Interviewer: The target is a TIGR02391 family protein from Actinomycetes.

Target sequence: MADRFSWDDRWQIEQDVNAAIGMLRDWRDVEENLGPGGPSLYAAHLHPWVWGAAATFWDAGHYREAVAQAARSISAHTQSKLGRTDISEGNLLKQAFSKEDPKPGAPRLRFPGDRNTETWRSRQEGAVAFAFGCYTGIRNVATHEHTLDWDEQEAFEYLAAFSVLARWVDECMVESIAGP

Starting minibinder: RRRSPRAAFLLEMLEAFRDYLRNGGESPEFDALLDRIRRQVIAAMGGDEDAWERIDEDSPEAARVFERLVEER

Structure prediction before any mutation:
């Protein structure tokens, strides 16, 4: 029989990823499945950290700002979960998901599973890489490209990506080491 | 339906990760993707093998790495 991680926790992580892939691949199918109201009704299925931060800007048609607020929200929740305020956003998530042992002041987010396996280490590294894409590739562009106007579909795809990241942060355990 | 190059790259990452989860933690595509990212970061930081841990994700170097990853698809 598979261990707890391979059955319970893998299924939840896979469902989160499948939902995001569906959003990214086929906007029309998502709208069709939700009926009238389309993207707004589907947005209510995004992780609460993401939609809770984005909704006001999104409803006002400020799609780039909505994405930026979602990214900021994930960073703030990660800071709170780790008790850490000295770094934020991409640099924070990189340190948080690092497969390296925690240090004083640098606690880690940990997926469940046997940490002596390549499977677990690759999962930690995958989260670091995905967070890099989200913050470096999307969030930083949203801040620095004031003349770039994302349409609703592109912005929603980015919210879906951030929703995956939010669910991972939310689902991970914290591993820490106390200083002297 | 038009997908931006950034969204396409993020989709590639999610699909590789999904295949990884479904195959019991073994995915050549996922391993290759991680290796691509690591190599681009190392190159951007002058060959420093600890570059992944040291790169400032707010830096112009990080932005250039991401752009190259998107272009190399």
């Amino acid at each position: 029989m598979a261990d707890r991680f391979s059955w319970d926790d893998r299924w939840q992580i896979e469902q989160d990823v499948n939902a995001a892939i569906g959003m990214l691949r086929d906007w029309r199918d998502v709208e069709e499945n939700l009926g009238p109201g389309g993207p707004s009704l589907y947005a209510a299925h995004l992780h609460p950290w993401v939609w809770g931060a984005a909704a006001t800007f999104w409803d006002a048609g400020h799609y780039r700002e909505a994405v930026a607020q979602a990214a900021r929200s994930i960073s703030a929740h990660t800071q709170s979960k780790l008790g850490r305020t000295d770094i934020s956003e991409g640099n924070l998530l990189k340190q948080a998901f690092s497969k390296e042992d925690p240090k004083p002041g640098a606690p880690r987010l940990r997926f469940p599973g046997d940490r002596n396996t390549e499977t677990w280490r690759s999962r930690q590294e995958g989260a670091v890489a995905f967070a890099f894409g989200c913050y470096t590739g999307i969030r930083n562009v949203a801040t620095h490209e004031h003349t770039l106007d994302w349409d609703e579909q592109e912005a929603f795809e980015y919210l879906a990506a951030f929703s995956v990241l939010a669910r991972w942060v939310d689902e991970c355990m914290v591993e820490s080491i106390a200083g002297p | 339906r038009r997908r931006s190059p950034r969204a396409a790259f993020l989709l590639e990452m999610l699909e590789a990760f999904r295949d990884y989860l479904r195959n019991g933690g073994e995915s050549p595509e996922f391993d290759a993707l991680l290796d691509r990212i690591r190599r681009q970061v190392i190159a951007a930081m002058g060959g420093d093998e600890d570059a992944w841990e040291r790169i400032d994700e707010d830096s112009p170097e990080a932005a250039r790495v991401f752009e190259r990853l998107v272009e190399e698809r």

Designer: All structures and outcomes here are computed, with each change judged from a predicted complex rather than measured.

Interviewer: What does R22E do in the binder's first helix?

Designer: The modelled interaction gets stronger, so this becomes the current lead. Arg22 forms a salt bridge with target Glu14, whereas Glu22 only grazes Glu14 and Asn18. Binder Arg18 also loses its hydrogen bond to Asn18. These losses don't explain the gain.

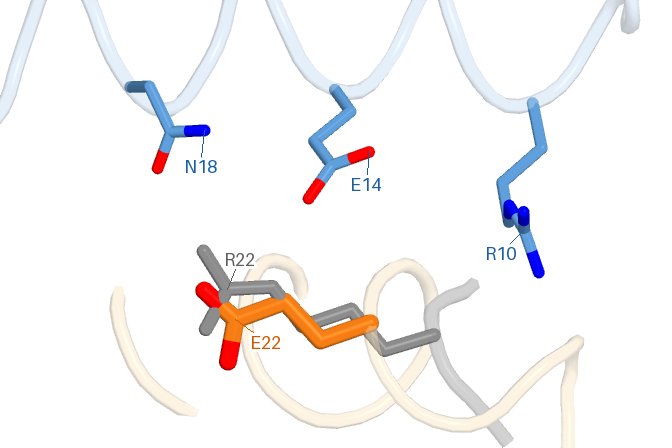
R22E beside target Arg10, Glu14 and Asn18, with the old side chain gray, the new one orange and target residues blue. Dashes in these pictures mark polar contacts in a single prediction; only those that persist from model to model count as bonds in the text.

Interviewer: And S4I, in the opening loop?

Designer: It ranks lower than the current lead. Ser4 hydrogen-bonds to target Glu154 and Tyr158, but isoleucine has no hydroxyl and finds no lasting contact. Nearby, binder Ala7 and Leu10 leave Tyr158, and Arg6 leaves Ile138. A polar anchor here probably helps seat the start of the helix.

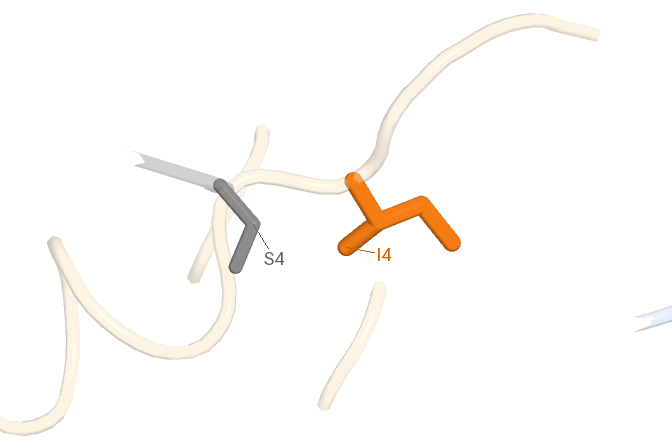
S4I, with the old binder overlaid on the new pose and no target residue close enough to draw.

Interviewer: What about R1Q, at the binder's tip?

Designer: By the model, it is less likely to bind. Arg1 only brushes target Asp151, while Gln1 rests against Arg28, and binder Ala7 loses Tyr158. Removing a positive charge near an acidic patch may matter, though the evidence is thin.

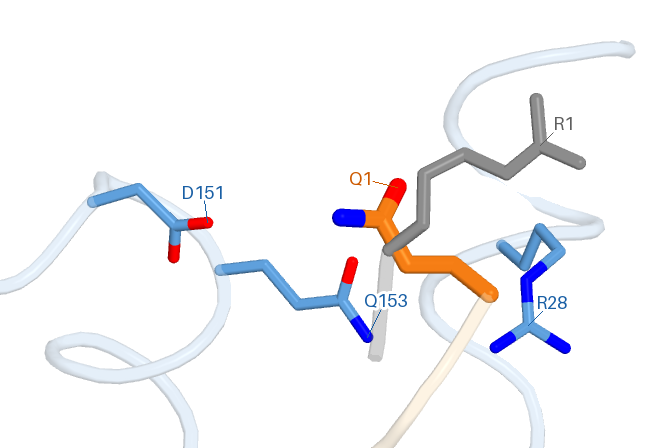
R1Q with target Arg28, Asp151 and Gln153.

Interviewer: How does E15F fare in the first helix?

Designer: It ranks far lower, and the model can no longer place the binder with confidence. Glu15 makes a salt bridge with target Arg25, which phenylalanine cannot do. Losing that pairing, adding a bulky ring, or both could be responsible.

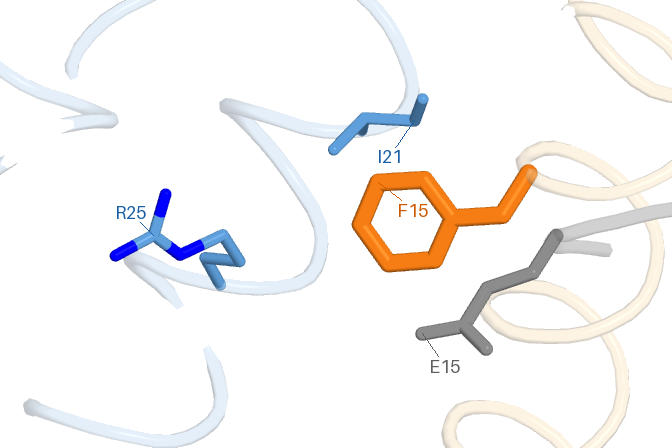
E15F with target Ile21 and Arg25.

Interviewer: Suppose A7P/L14R/F17L/W52Y go in together.

Designer: The modelled interaction gets much weaker, and the binder sits differently. Leu14 lies against the target's hydrophobic Ile21, Phe130 and Val164, while Arg14 instead pairs with Glu157. Phe17 contacts target Val17 and Trp168, but Leu17 lands on Ala160 and Ala161. Pro7 loses target Tyr158, and Tyr52 keeps only Val128 of the tryptophan's partners. A charge in a greasy patch and a proline in a helix are both plausible causes, but neither is tested alone.

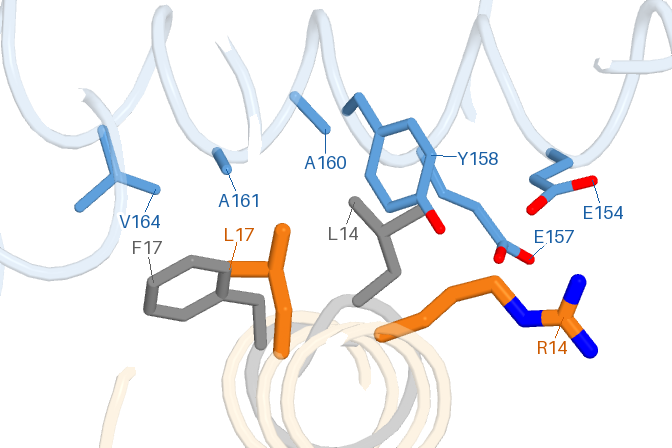
L14R/F17L, with the old binder overlaid on the new pose, near target Glu154, Glu157, Tyr158 and Ala161.

Interviewer: What happens with V41A, in the second helix?

Designer: This candidate ranks far higher and becomes the current lead. Neither valine nor alanine makes lasting contact with the target. Elsewhere, binder Leu11 gains target Arg25 and Leu14 gains Val17, while Ala7, Trp52 and Glu57 lose some packing. Alanine favors helices and might let the binder settle differently, but the contacts leave so large a gain unexplained.

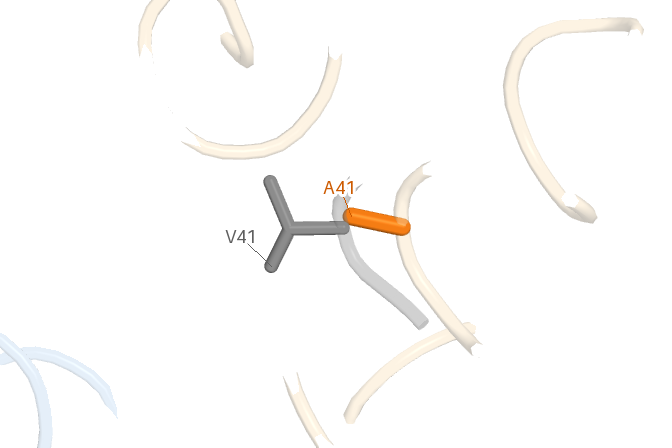
V41A, with no target residue close enough to draw.

Interviewer: And E53M, in the loop after that helix?

Designer: The modelled interaction weakens. Glu53 hardly reaches target Lys94, whereas Met53 bonds to it through the backbone and lies against Lys94, Ser98 and Val128. However, binder Trp52 trades target Phe132 for Val128, and Leu14 loses Val17. The new contacts may come at the expense of a neighbor's better position.

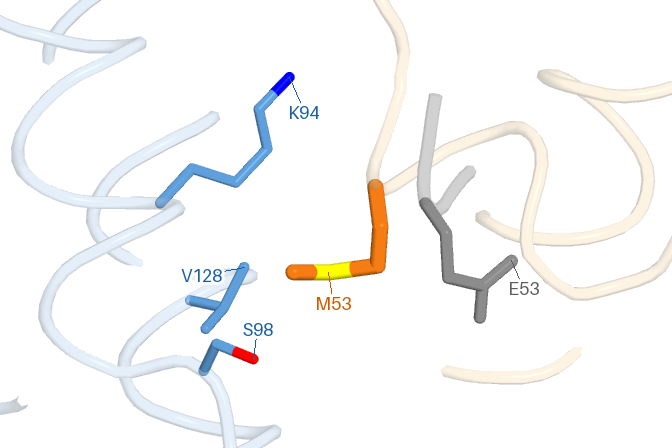
E53M with target Lys94, Ser98 and Val128.

Interviewer: What does R18Q do, back in the first helix?

Designer: The ranking is essentially unchanged, so Arg18 stays. Glutamine keeps the contact with target Ile21, hydrogen-bonds to Asn18 and removes a positive charge near Arg25. Binder Leu14 and Glu15 lose hydrophobic contacts, which may offset those benefits.

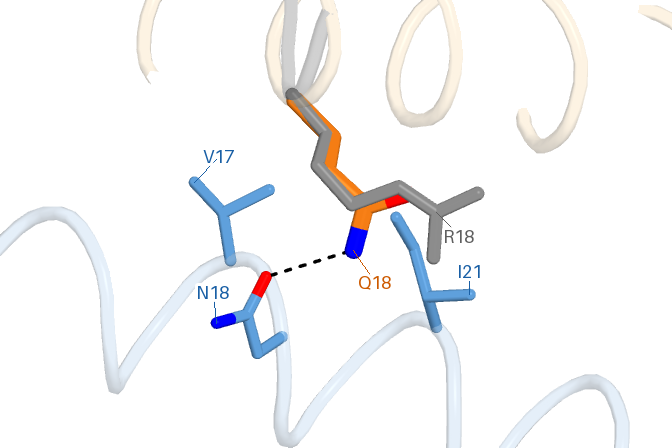
R18Q with target Val17, Asn18 and Ile21.

Interviewer: How about A63Q, in the third helix?

Designer: It ranks level with the current lead and isn't kept. Ala63 skims target Thr136, and glutamine merely adds a glancing contact with Val141. This position seems too peripheral for the longer side chain to matter.

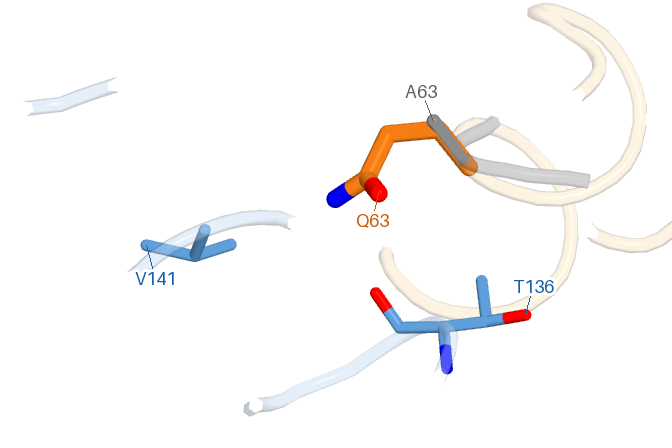
A63Q with target Thr136 and Val141.

Interviewer: What comes of R6K/L11E/E15Q/Y20W, all in the first helix?

Designer: The model finds it less likely to bind. Lys6 retains arginine's hydrogen bond to the backbone of target Gly137 but loses Ile138 and Val141. Glu11 takes over the Arg25 salt bridge that Gln15 gives up, abandoning leucine's contacts with target Ile21 and Leu24. Trp20 adds target Arg123 to tyrosine's partners. Lost hydrophobic packing is a reasonable suspect, though no single change can be blamed.

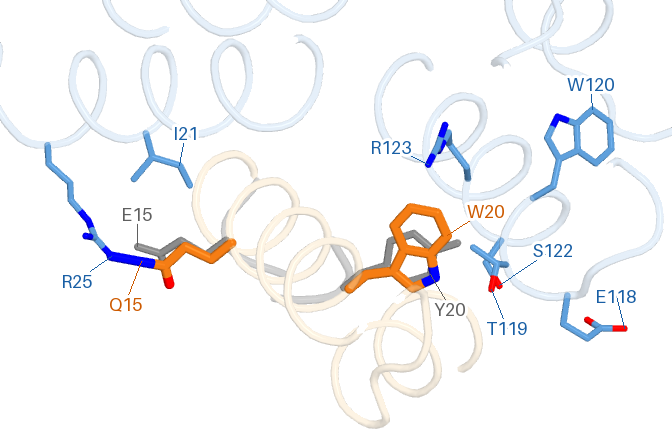
Y20W/E15Q with target Ile21, Arg25, Thr119, Ser122 and Arg123.

Interviewer: And I55V, in the loop before the third helix?

Designer: The modelled interaction becomes far weaker. Both residues make the same backbone hydrogen bond to target Lys94, while binder Trp52 gains Val128 and Leu14 loses Val17. Those shifts hardly account for the drop. Isoleucine's extra carbon may support the loop from within the binder.

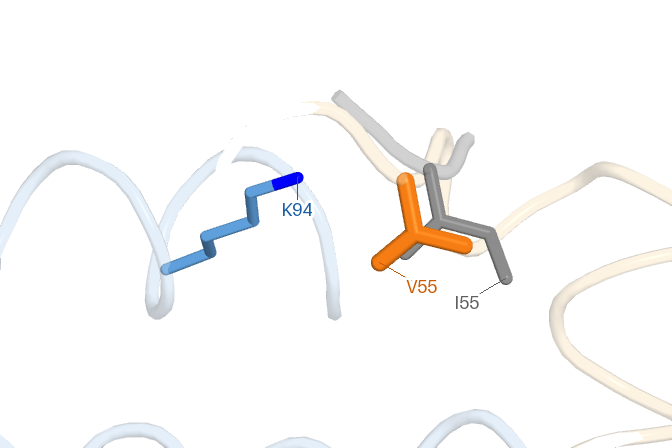
I55V with target Lys94.

Interviewer: Where does M13L/Y20L/E57F/A63Q land?

Designer: It ranks higher, and the whole set carries forward as the current lead. Leu13 keeps methionine's contacts with target Ala129 and Phe130. Leu20 stays on Ser122, exchanging Thr119 for Arg123. Phe57 preserves the backbone hydrogen bonds to target Asn91, Thr136 and Asn140, and adds packing against Lys94. A ring plausibly suits the space between that lysine's hydrocarbon stem and Phe132. Gln63 remains peripheral and made little difference alone, but the credit can't be assigned to any one change.

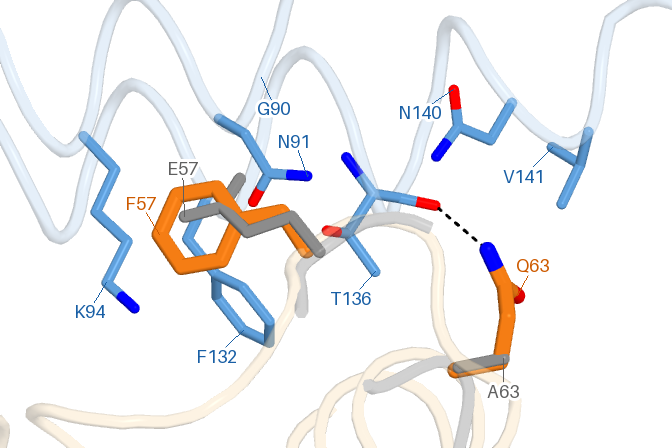
E57F/A63Q with target Asn91, Lys94, Phe132, Thr136, Asn140 and Val141.

Interviewer: What about L34Y, in the second helix?

Designer: The model sees no real difference, so Leu34 stays. Either side chain rests on target Glu125. Binder Arg38 loses its salt bridge to Glu125 but also escapes the like charge of Lys99, so the effects may cancel.

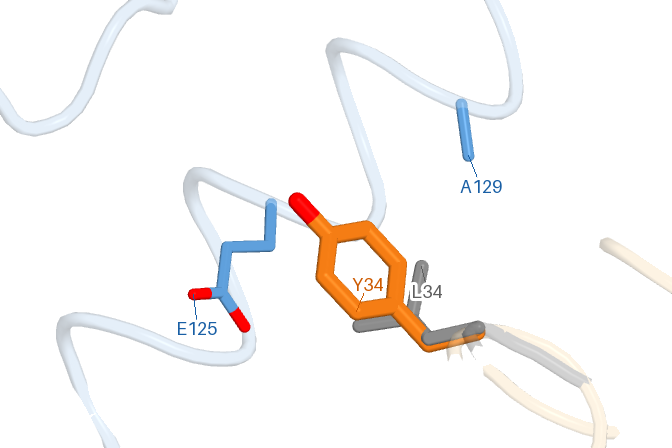
L34Y with target Glu125 and Ala129.

Interviewer: How does R18Y/L34M/R54Y/F57M compare?

Designer: It ranks about the same and isn't adopted. Tyr18 gives up arginine's hydrogen bond to target Asn18 for one to Trp168, and reaches Val17. Met34 adds target Ala129, while Tyr54, like the arginine, scarcely meets Lys94. Met57 keeps the backbone bonds and adds packing on Asn91. These positions appear tolerant, although opposing effects could be hidden.

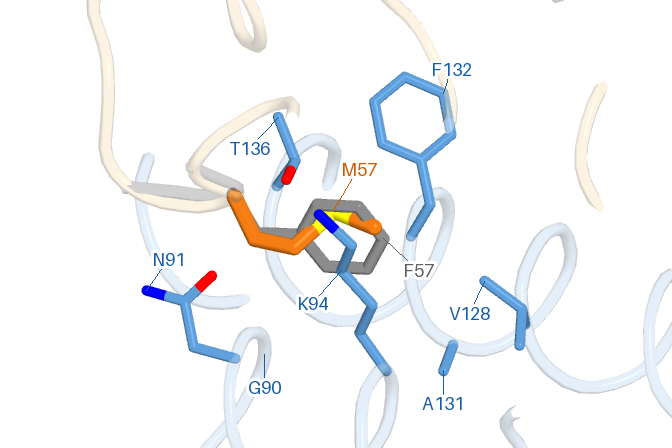
F57M with target Gly90, Asn91, Lys94 and Phe132.

Interviewer: And R2S, in the opening loop?

Designer: The modelled interaction holds steady, and the current lead stands. Arg2 has no persistent partner, while Ser2 and its neighbor Arg1 form backbone hydrogen bonds to target Arg28. Bonds from a presumably flexible tail may be worth little.

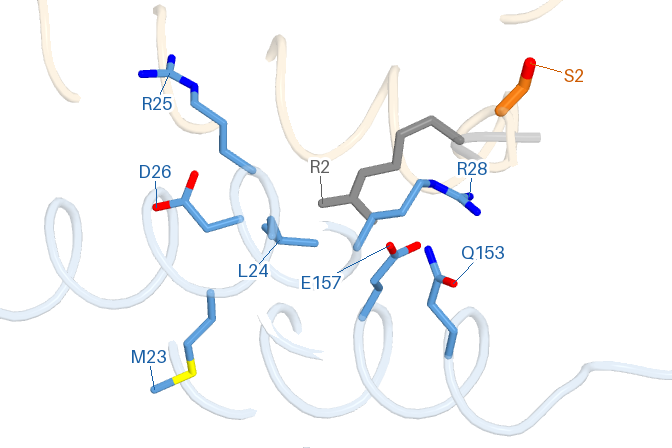
R2S with target Leu24, Arg25 and Arg28.

Interviewer: What happens with S4Y/R18Q/L21A/F57T?

Designer: By the model, it is about as likely to bind as the current lead, so it isn't kept. Tyr4 replaces serine's hydrogen bonds with one to target Asp151 and lies along Gln153, Glu154 and Glu157. Unlike isoleucine, it still offers a hydroxyl. Gln18 keeps arginine's partners, and the smaller Ala21 loses target Arg123. Thr57 loses Phe132 but retains the backbone bonds and adds hydrogen bonding to Asn91, so an aromatic ring there seems optional.

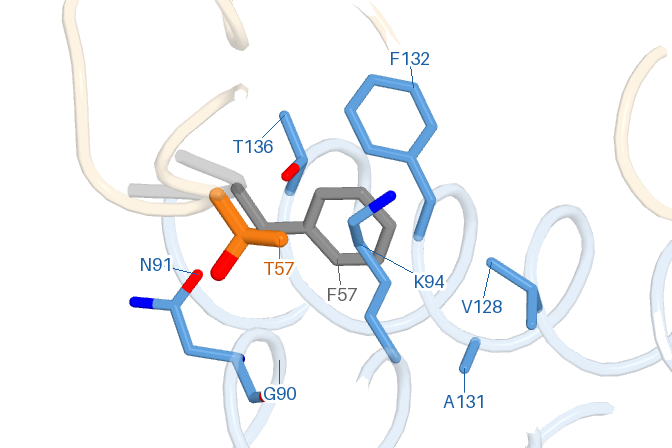
F57T with target Gly90, Asn91, Lys94 and Phe132.

Interviewer: Which design is best overall?

Designer: The one carrying M13L/Y20L/R22E/V41A/E57F/A63Q. It ranks far above the start, and its interface is predicted with confidence.

Final sequence: RRRSPRAAFLLELLEAFRDLLENGGESPEFDALLDRIRRQAIAAMGGDEDAWERIDFDSPEAQRVFERLVEER

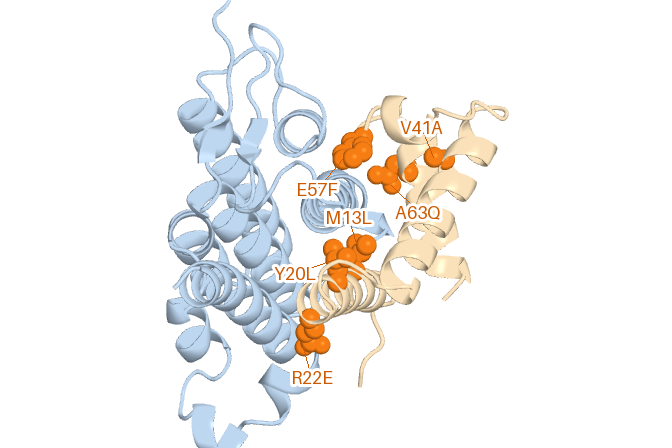
The final complex, with the target pale blue, the binder pale orange and side chains that differ from the start as orange spheres.

Interviewer: What does this target want from a binder?

Designer: The predictions favor a hydrophobic face on the first helix. Binder Leu10, Leu11, Leu13, Leu14 and Phe17 cover a surface that includes target Val17, Ile21, Leu24, Phe130, Ile138 and Trp168. Polar residues appear to secure its edges: a hydroxyl at binder position 4 near target Glu154, Arg6 reaching the Gly137 backbone, and glutamate at position 15, near Arg25.

In a second patch, binder Trp52, Phe57, Val65 and Phe66 gather around target Phe132, while the loop's backbone bonds to Asn91, Lys94, Thr136 and Asn140. Binder positions 18, 34 and 57 accept varied side chains, but the model prefers isoleucine to valine at 55 and alanine to valine at 41, though neither side chain makes lasting contact with the target.

The predictions argue against phenylalanine at 15, isoleucine at 4, methionine at 53 and glutamine at 1. Less certainly, since those changes come in groups, they also disfavor charges at 11 or 14 and proline at 7.